Scientist: The target is an MmcQ-like protein with this sequence: MADIIQIQELCLSLPGVEECFPFDETTLVFKVSGKMFALIPLEKDPQMMVKCDPDLAEEWRLRFEEVEPAFHMNKKHWNSVILGGTLSWERVEKMLLHSYYLVVQGLPKRLRCTLTLPDSLADYAHPQL

The starting binder is a nanobody of 121 residues: QVQLQESGGGLVQPGGSLRLSCAASGFTLDPGVLSWVRQAPGEGREWVSWIMAKWDSTIYADSVKGRFTIARDNVKNTLYLLMDSLKSDDTAVYYCAKMHGGPGMRVRHYWGQGTQVTVSS

The predicted pose of the binder on its target:
């Protein structure tokens, strides 16, 4: 079962990542070079909100009960992933790294080039769940 | 200065109970997120429970639901973990923690030194 501590530790291990509460005192946000890629609403049952390729988002919502459109985010590009169900850590990890990949690919080249990215990051463009 | 200090750990038999305390100094428990986190020998840290100080909303890891209770006392500025029906799997160092931040503010993390809980048959 995925654990909020594991998500925090993974996010903070990634290049250029900063932890913050930009909206309120209870929504924990992880940004890479100032852009959000993961959010954890601490006052709710354990879950994360992560960015996703729109086609993969539709696929994952059909395959996994734990994956839903995010409420307060662009539903085309963001999923809510409920933790504490049957999703393995490996699947949660891949969904999280997919979000980081997408946000990094959307950065201006100047900012993206300041990051020391692992070669394996490209594997998360289309992760196998 | 800002500190969290745990106490109340010890050796207990399976099925026993303990109350852990975490005294805060240098800040009040409100606002922010208060939590208990544990670490068993040779393992990573595991979230146990947290409480939203403002609304007393509580959330528990499945492994402790129904056995553990998180609580706070703002008069004593103390966070508690009431542990019942203890099992050998609950053996760990228990840390209390606080996260606090807001718009334009960096997230601040406060950790205690930990208190050992040993459940031994």
């Amino acid at each position: 079962m995925a654990d909020i501590i594991q998500i925090q530790e993974l996010c903070l291990s990634l290049p250029g990542v900063e932890e913050c509460f930009p909206f309120d005192e209870t929504t924990l946000v992880f940004k890479v070079s100032g852009k959000m890629f993961a959010l954890i609403p601490l006052e709710k049952d354990p879950q994360m909100m992560v960015k996703c390729d729109p086609d993969l988002a539709e696929e994952w919502r059909l395959r996994f009960e734990e994956v839903e459109p995010a409420f307060h985010m662009n539903k085309k590009h963001w999923n809510s992933v409920i933790l504490g169900g049957t999703l393995s850590w490996e699947r949660v990890e891949k969904m999280l790294l997919h979000s980081y990949y997408l946000v990094v690919q959307g950065l201006p080249k100047r900012l993206r080039c300041t990051l020391t990215l692992p070669d394996s990051l490209a594997d998360y463009a289309h992760p196998q769940l | 200065q800002v500190q969290l200090q745990e106490s109340g750990g010890g050796l207990v038999q399976p099925g026993g109970s303990l109350r852990l305390s975490c005294a805060a100094s240098g800040f009040t428990l409100d606002p922010g997120v208060l939590s208990w986190v544990r670490q068993a020998p040779g393992e990573g840290r595991e979230w146990v429970s947290w409480i939203m100080a403002k609304w007393d909303s509580t959330i528990y890891a499945d492994s402790v639901k129904g056995r553990f209770t998180i609580a706070r006392d703002n008069v004593k500025n103390t966070l508690y973990l009431l542990m019942d029906s203890l099992k050998s799997d609950d053996t760990a160092v228990y840390y209390c923690a606080k996260m606090h931040g807001g718009p334009g503010m960096r997230v601040r993390h406060y950790w205690g030194q930990g208190t050992q809980v040993t459940v031994s048959s």

Where do they meet?

Colleague: Every structure and outcome here is a computed prediction, untested by experiment. Numbering is sequential along each chain, with no antibody scheme.

The binder's framework residues Val37, Arg45 and Trp47 meet a target helix carrying Ile5 and Glu9. Of the three binding loops, CDR2 covers the target loop from Leu42 to Pro46, CDR3 lies along target Glu19 to Phe23, and CDR1 grazes target Glu25 and Leu42. The site mixes hydrophobic patches with many acidic side chains.

Scientist: Does Val33→Pro/Pro103→Tyr in the binder reduce its hold on the target?

Colleague: Yes, the predicted hold is greatly reduced. Originally, Val33 in CDR1 grazes target Glu25 and Leu42, while Pro103 in CDR3 rests against target Pro22 and Phe23. The mutant cannot be placed reliably. Adding one proline and removing another may reshape both loops, but neither substitution can be singled out.

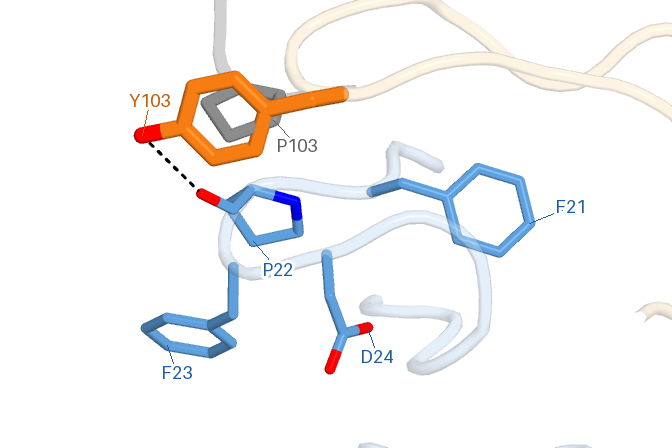
Binder Pro103→Tyr is shown with target Phe21, Pro22, Phe23 and Asp24, with the old side chain gray, the new one orange and target residues blue. The close-ups each come from a single predicted structure, whose polar contacts are dashed; the text goes by what most predictions agree on, which may be fewer bonds.

Scientist: How does Gly101→Ser affect affinity?

Colleague: Predicted affinity falls sharply from that of the starting design. Gly101 in CDR3 lightly touches target Phe21 and Glu25, and with serine no dependable binding arrangement emerges. Glycine's flexibility may matter in this version of the loop, though the contacts don't establish that.

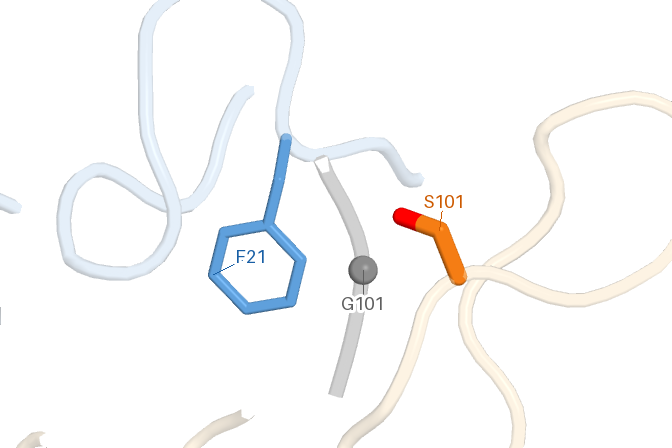
Binder Gly101→Ser is shown with target Phe21.

Scientist: Does Met52→Leu sacrifice binding strength?

Colleague: No, predicted strength improves, making this the best design so far. In CDR2, methionine lies against target Thr26, Leu42 and Glu43, and leucine keeps the latter two contacts. With no contact added, the gain may come from a less flexible hydrophobic side chain fitting the same patch.

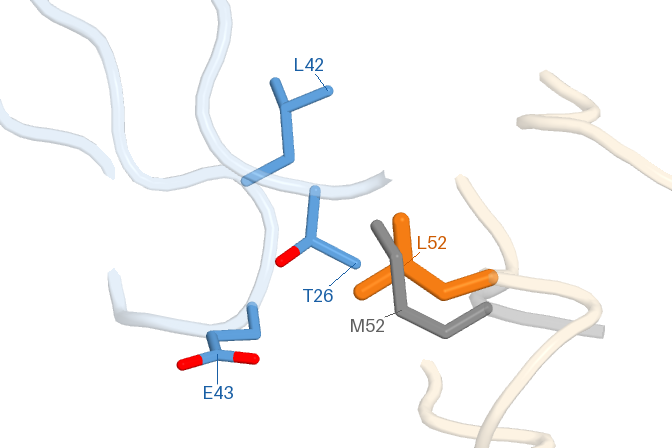
Binder Met52→Leu appears beside target Thr26, Leu42 and Glu43.

Scientist: With Leu52 carried forward, does Met99→Phe/Gly101→Val loosen the hold?

Colleague: Yes, the modelled hold is far weaker. Met99 in CDR3 normally nestles against target Phe21 and Leu28, with Gly101 skimming target Phe21 and Glu25. The mutant's placement is uncertain. Both substitutions add bulk near the same target ring, so crowding is plausible.

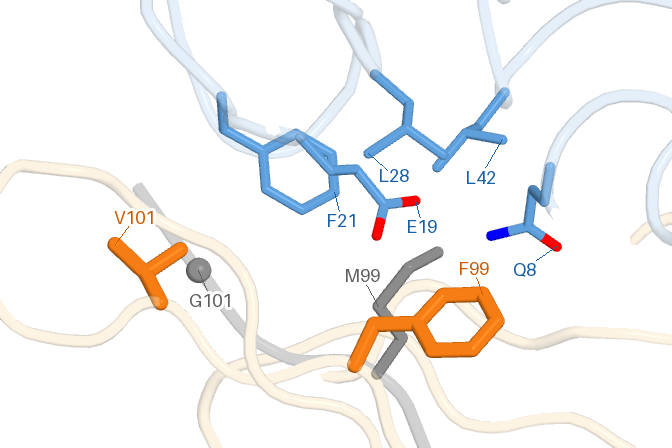
Binder Met99→Phe/Gly101→Val is drawn with target Gln8, Glu19, Phe21, Leu28 and Leu42.

Scientist: Evaluate the effect of Val33→Phe/Trp55→His on affinity.

Colleague: Computed affinity decreases. Val33 only brushes target Leu42, whereas phenylalanine presses against target Phe21, Glu25, Thr26 and Leu42. At binder position 55 in CDR2, either side chain scarcely reaches target Glu43. The contacts don't explain the decline, but they show that extra packing need not improve a design.

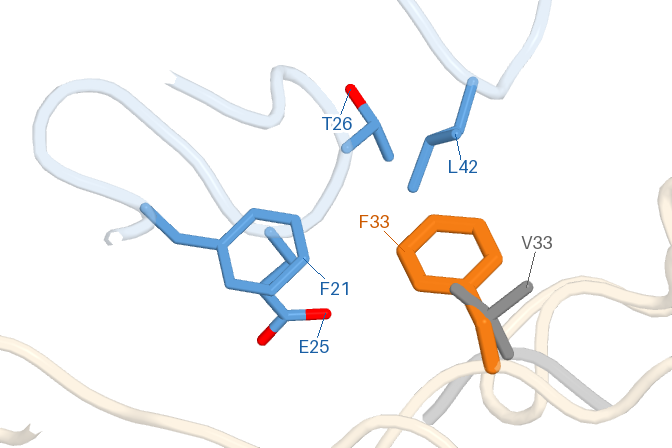
Binder Val33→Phe is shown among target Phe21, Glu25, Thr26 and Leu42.

Scientist: Does Ile59→Leu/Gly101→Lys cost binding strength?

Colleague: Yes, a great deal of predicted strength is lost. Ile59 in CDR2 rests on target Lys44, while leucine only skims that loop. Lys101 lies against target Phe21 and hydrogen-bonds to its backbone, and CDR3 gains links to target Glu18 and Glu19. However, binder Met99 leaves target Leu28, and binder Pro103 leaves target Pro22 and Asp24. The lost packing may outweigh the gains.

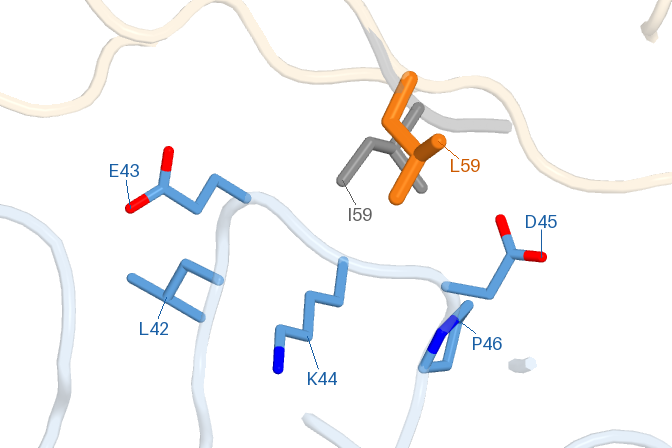
Binder Ile59→Leu appears with the target loop from Leu42 to Pro46.

Scientist: Does Val33→Tyr/Pro103→Ala weaken the hold?

Colleague: Yes, the expected hold is much weaker. Beforehand, Val33 grazes target Leu42 and Pro103 sits against target Pro22 and Asp24. Afterward, there is no trustworthy complex to inspect. A bulkier CDR1 or a more flexible CDR3 could be responsible.

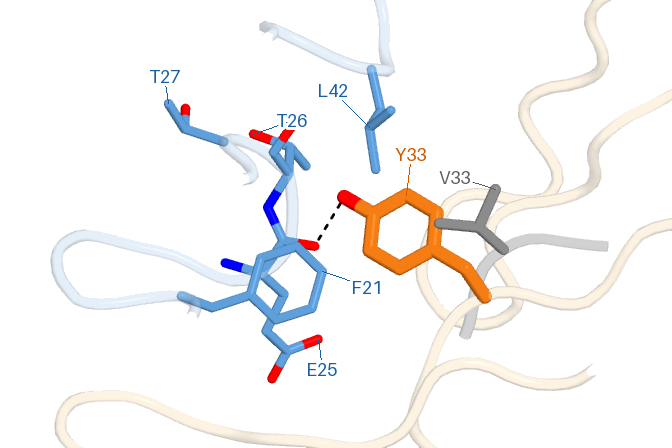
Binder Val33→Tyr is drawn with target Phe21, Glu25, Thr26, Thr27 and Leu42.

Scientist: What does Trp55→Asn do to affinity?

Colleague: Predicted affinity increases, and Asn55 joins Leu52 in the best design so far. Tryptophan hardly touches target Glu43, but asparagine hydrogen-bonds to it. Binder Pro103 also gains contact with target Phe23. A small amide that donates a hydrogen bond probably suits this acidic spot better than a large, little-used ring.

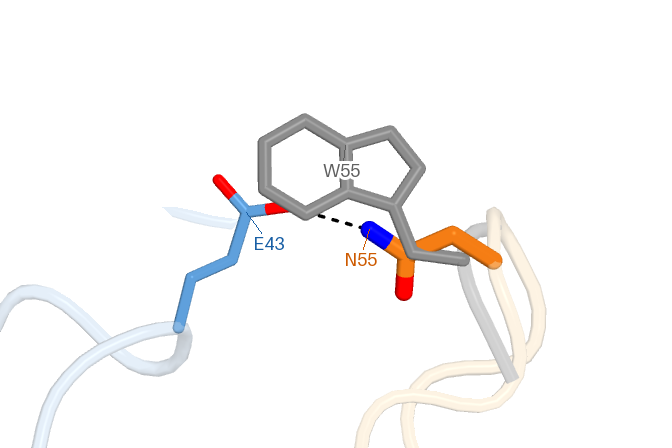
Binder Trp55→Asn is shown beside target Glu43.

Scientist: Does Leu52→Asn sacrifice strength in that design?

Colleague: Yes, modelled strength drops. Leucine contacts both Leu42 and Glu43 of the target. Asparagine keeps Glu43 and hydrogen-bonds to it, but gives up Leu42, and binder Trp50 loses its hydrogen bond to that residue's backbone. The new polar contact seems a poor exchange for hydrophobic packing here.

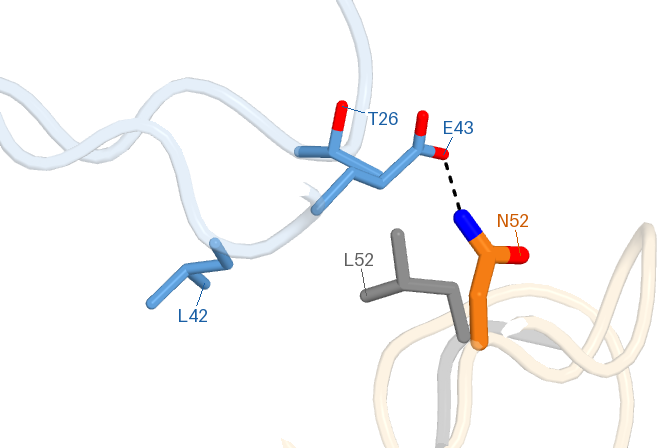
Binder Leu52→Asn appears with target Thr26, Leu42 and Glu43.

Scientist: Does Met99→Trp reduce the hold?

Colleague: Yes, the computed hold is reduced. Tryptophan lies against target Ile5 and Gln8 instead of methionine's partners, Phe21 and Leu28. Binder Pro103 also loses target Phe23. The rigid double ring may be too large for the space methionine occupies.

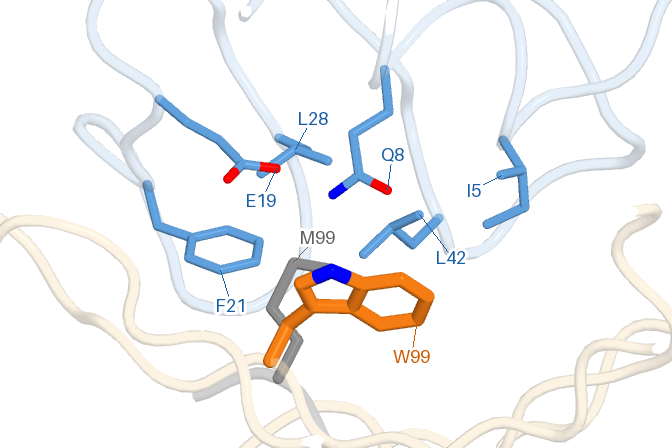
Binder Met99→Trp is drawn with target Ile5, Gln8, Glu19, Phe21, Leu28 and Leu42.

Scientist: Evaluate the effect of His109→Pro on affinity.

Colleague: Predicted affinity decreases steeply. His109 in CDR3 hydrogen-bonds to target Glu19, and the mutant has no reliable position on the target. Proline cannot donate that bond and restricts the backbone, and either effect could matter.

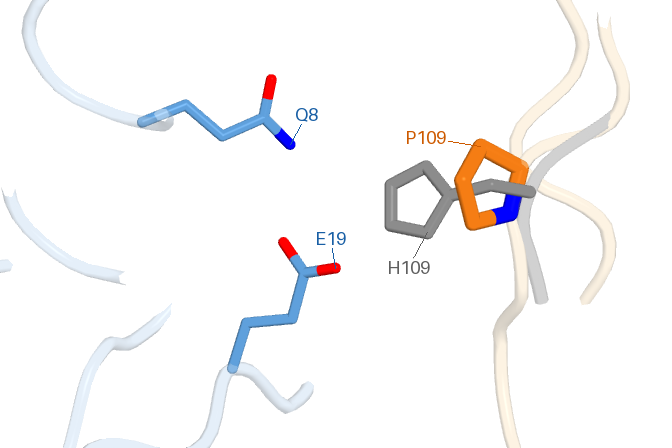
Binder His109→Pro is laid onto the earlier design's pose, beside target Gln8 and Glu19.

Scientist: Does His100→Glu/Gly101→Ser sacrifice binding strength?

Colleague: No, predicted strength improves, and both substitutions enter the best design so far. His100 in CDR3 has no steady target contact, whereas glutamate brushes target Phe21 and Glu25. Ser101 settles against both, which glycine only grazed, and makes a backbone hydrogen bond to Glu25, as does binder Gly32. Binder Lys54 and Lys65 gain salt bridges to target Asp24 and Asp45 respectively, while binder Pro103 lets go of target Pro22, Phe23 and Asp24.

Scientist: How does that square with Gly101→Ser alone?

Colleague: Serine's effect appears to depend on context. Glu100 may help the loop settle differently, but Leu52 and Asn55 are also present now, so the cause isn't isolated.

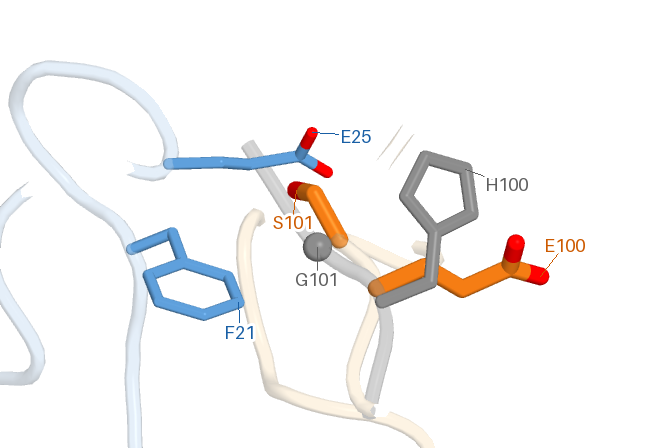
Binder His100→Glu/Gly101→Ser is shown with target Phe21 and Glu25.

Scientist: Does Lys54→Arg loosen that design's hold?

Colleague: Yes, the modelled hold loosens. Lysine's salt bridge from CDR2 to target Asp24 gives way to a faint arginine contact with target Glu25. The backbone hydrogen bonds from binder Gly32 and Ser101 vanish too, along with binder Lys65's salt bridge. Since the charge is unchanged, side-chain shape or reach probably matters.

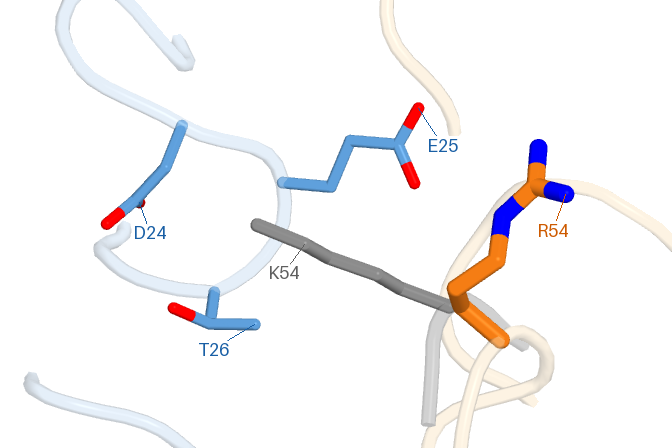
Binder Lys54→Arg appears beside target Asp24, Glu25 and Thr26.

Scientist: How does Pro31→His/Ile59→Asp affect affinity?

Colleague: Expected affinity decreases. Position 31 in CDR1 merely grazes target Glu25 either way. Ile59 lies against target Glu43, Lys44 and Pro46, whereas aspartate puts a negative charge near target Asp45, which loses its salt bridge with binder Lys65. Repulsion and lost packing are likely causes, though His31 may contribute.

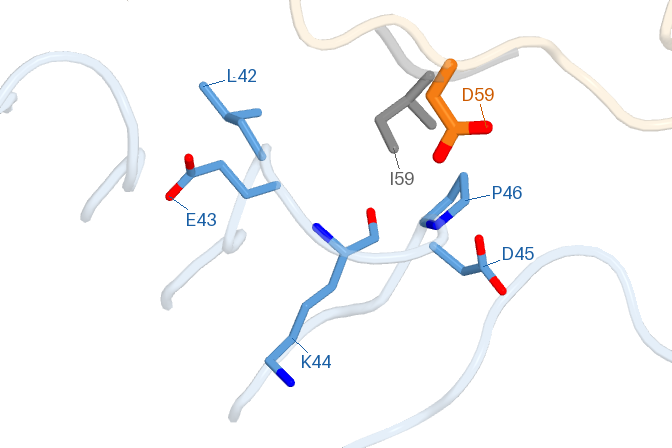
Binder Ile59→Asp is drawn with target Leu42, Glu43, Lys44, Asp45 and Pro46.

Scientist: Does Leu52→His cost binding strength?

Colleague: Yes, computed strength falls a long way. Histidine keeps leucine's contacts with target Thr26, Leu42 and Glu43, even adding a hydrogen bond to the Leu42 backbone. Yet binder Lys54 and Lys65 lose their salt bridges, and binder Ile59 loses target Pro46. Accommodating the polar ring may shift the wider interface.

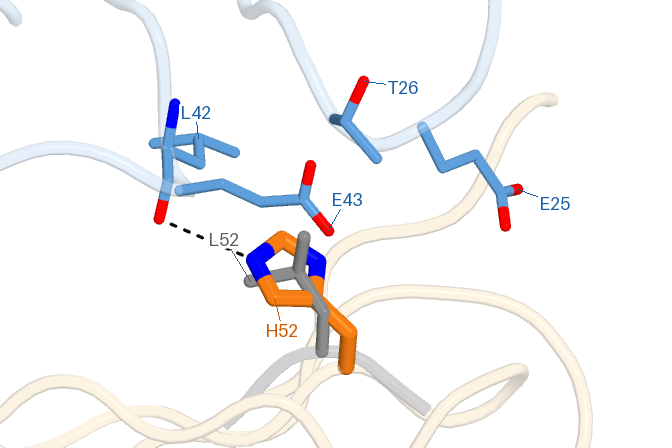
Binder Leu52→His is shown with target Glu25, Thr26, Leu42 and Glu43.

Scientist: Does Glu100→Asn/Ser101→Trp weaken the hold?

Colleague: Yes, the predicted hold is far weaker. Glu100 and Ser101 sit by target Phe21 and Glu25, with serine making the closer contacts, and their replacements yield no credible bound arrangement. Tryptophan may overfill the space, although removing the neighbouring charge could also matter.

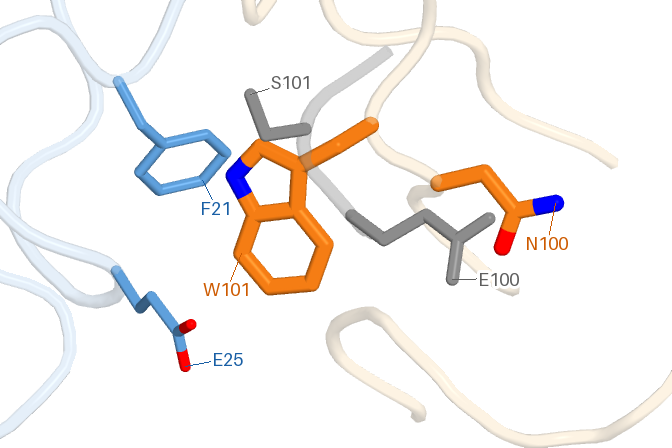
Binder Glu100→Asn/Ser101→Trp appears with target Phe21 and Glu25.

Scientist: Evaluate the effect of Met99→Gln on affinity.

Colleague: Modelled affinity decreases greatly. Methionine fits against target Phe21 and Leu28, but glutamine only skims them and target Gln8 and Glu19. Binder Ser101 loses its packing, and binder Ile59 loses target Pro46. Glutamine is similar in size but polar, which suggests this position needs hydrophobic character as well as fit.

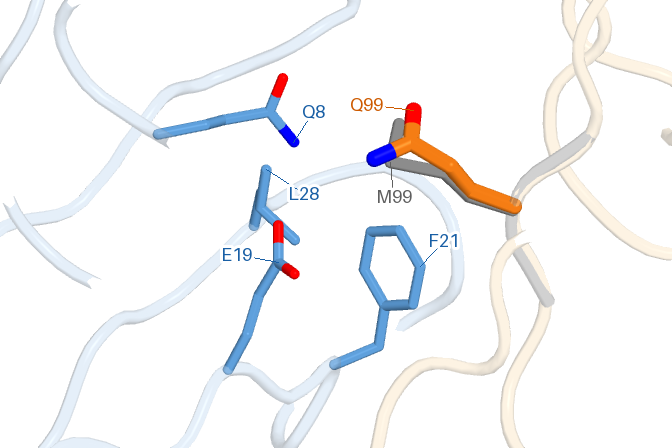
Binder Met99→Gln is drawn with target Gln8, Glu19, Phe21 and Leu28.

Scientist: Which design ranks best overall?

Colleague: The one carrying Met52→Leu/Trp55→Asn/His100→Glu/Gly101→Ser. It ranks far above the start, and its interface is predicted with confidence. Its sequence is: QVQLQESGGGLVQPGGSLRLSCAASGFTLDPGVLSWVRQAPGEGREWVSWILAKNDSTIYADSVKGRFTIARDNVKNTLYLLMDSLKSDDTAVYYCAKMESGPGMRVRHYWGQGTQVTVSS

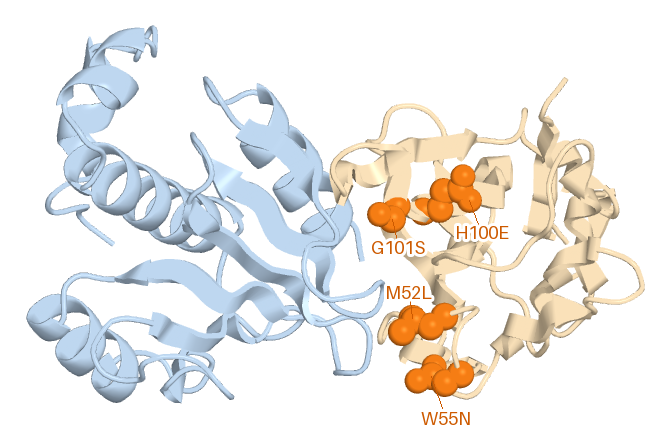
The whole final complex is shown with the target pale blue, the binder pale orange and side chains that differ from the start as orange spheres.

Scientist: What does this target want from a binder?

Colleague: The predictions favor well-fitted hydrophobic side chains at the centre: binder Met99 against target Phe21 and Leu28, Leu52 against target Leu42, and Ile59 along target Glu43, Lys44 and Pro46. Around them, they favor partners for the target's acids: binder Lys54 for Asp24, Lys65 for Asp45, Asn55 for Glu43 and His109 for Glu19. Binder position 101 does best small, with serine favored only in the design that also has Glu100.

Other contacts support the modelled interface, though no mutant tests them. Binder Val37, Trp47 and Trp50 cover target Ile4, Ile5, Leu42 and Pro46. Binder Arg45 and Arg106 pair with target Glu9 and Glu18, and binder Met105 and Val107 bond backbone to backbone with target Phe21 and Glu19.

In the binder, the predictions disfavor polar replacements at 52, bulky or polar ones at 99, arginine at 54 and proline at 109. Large residues at 101, aspartate or leucine at 59, and changes at 33 or 103 also look unfavorable, though that evidence comes only from paired substitutions. Overall, they favor judging each new contact by what the rest of the interface gains or loses with it.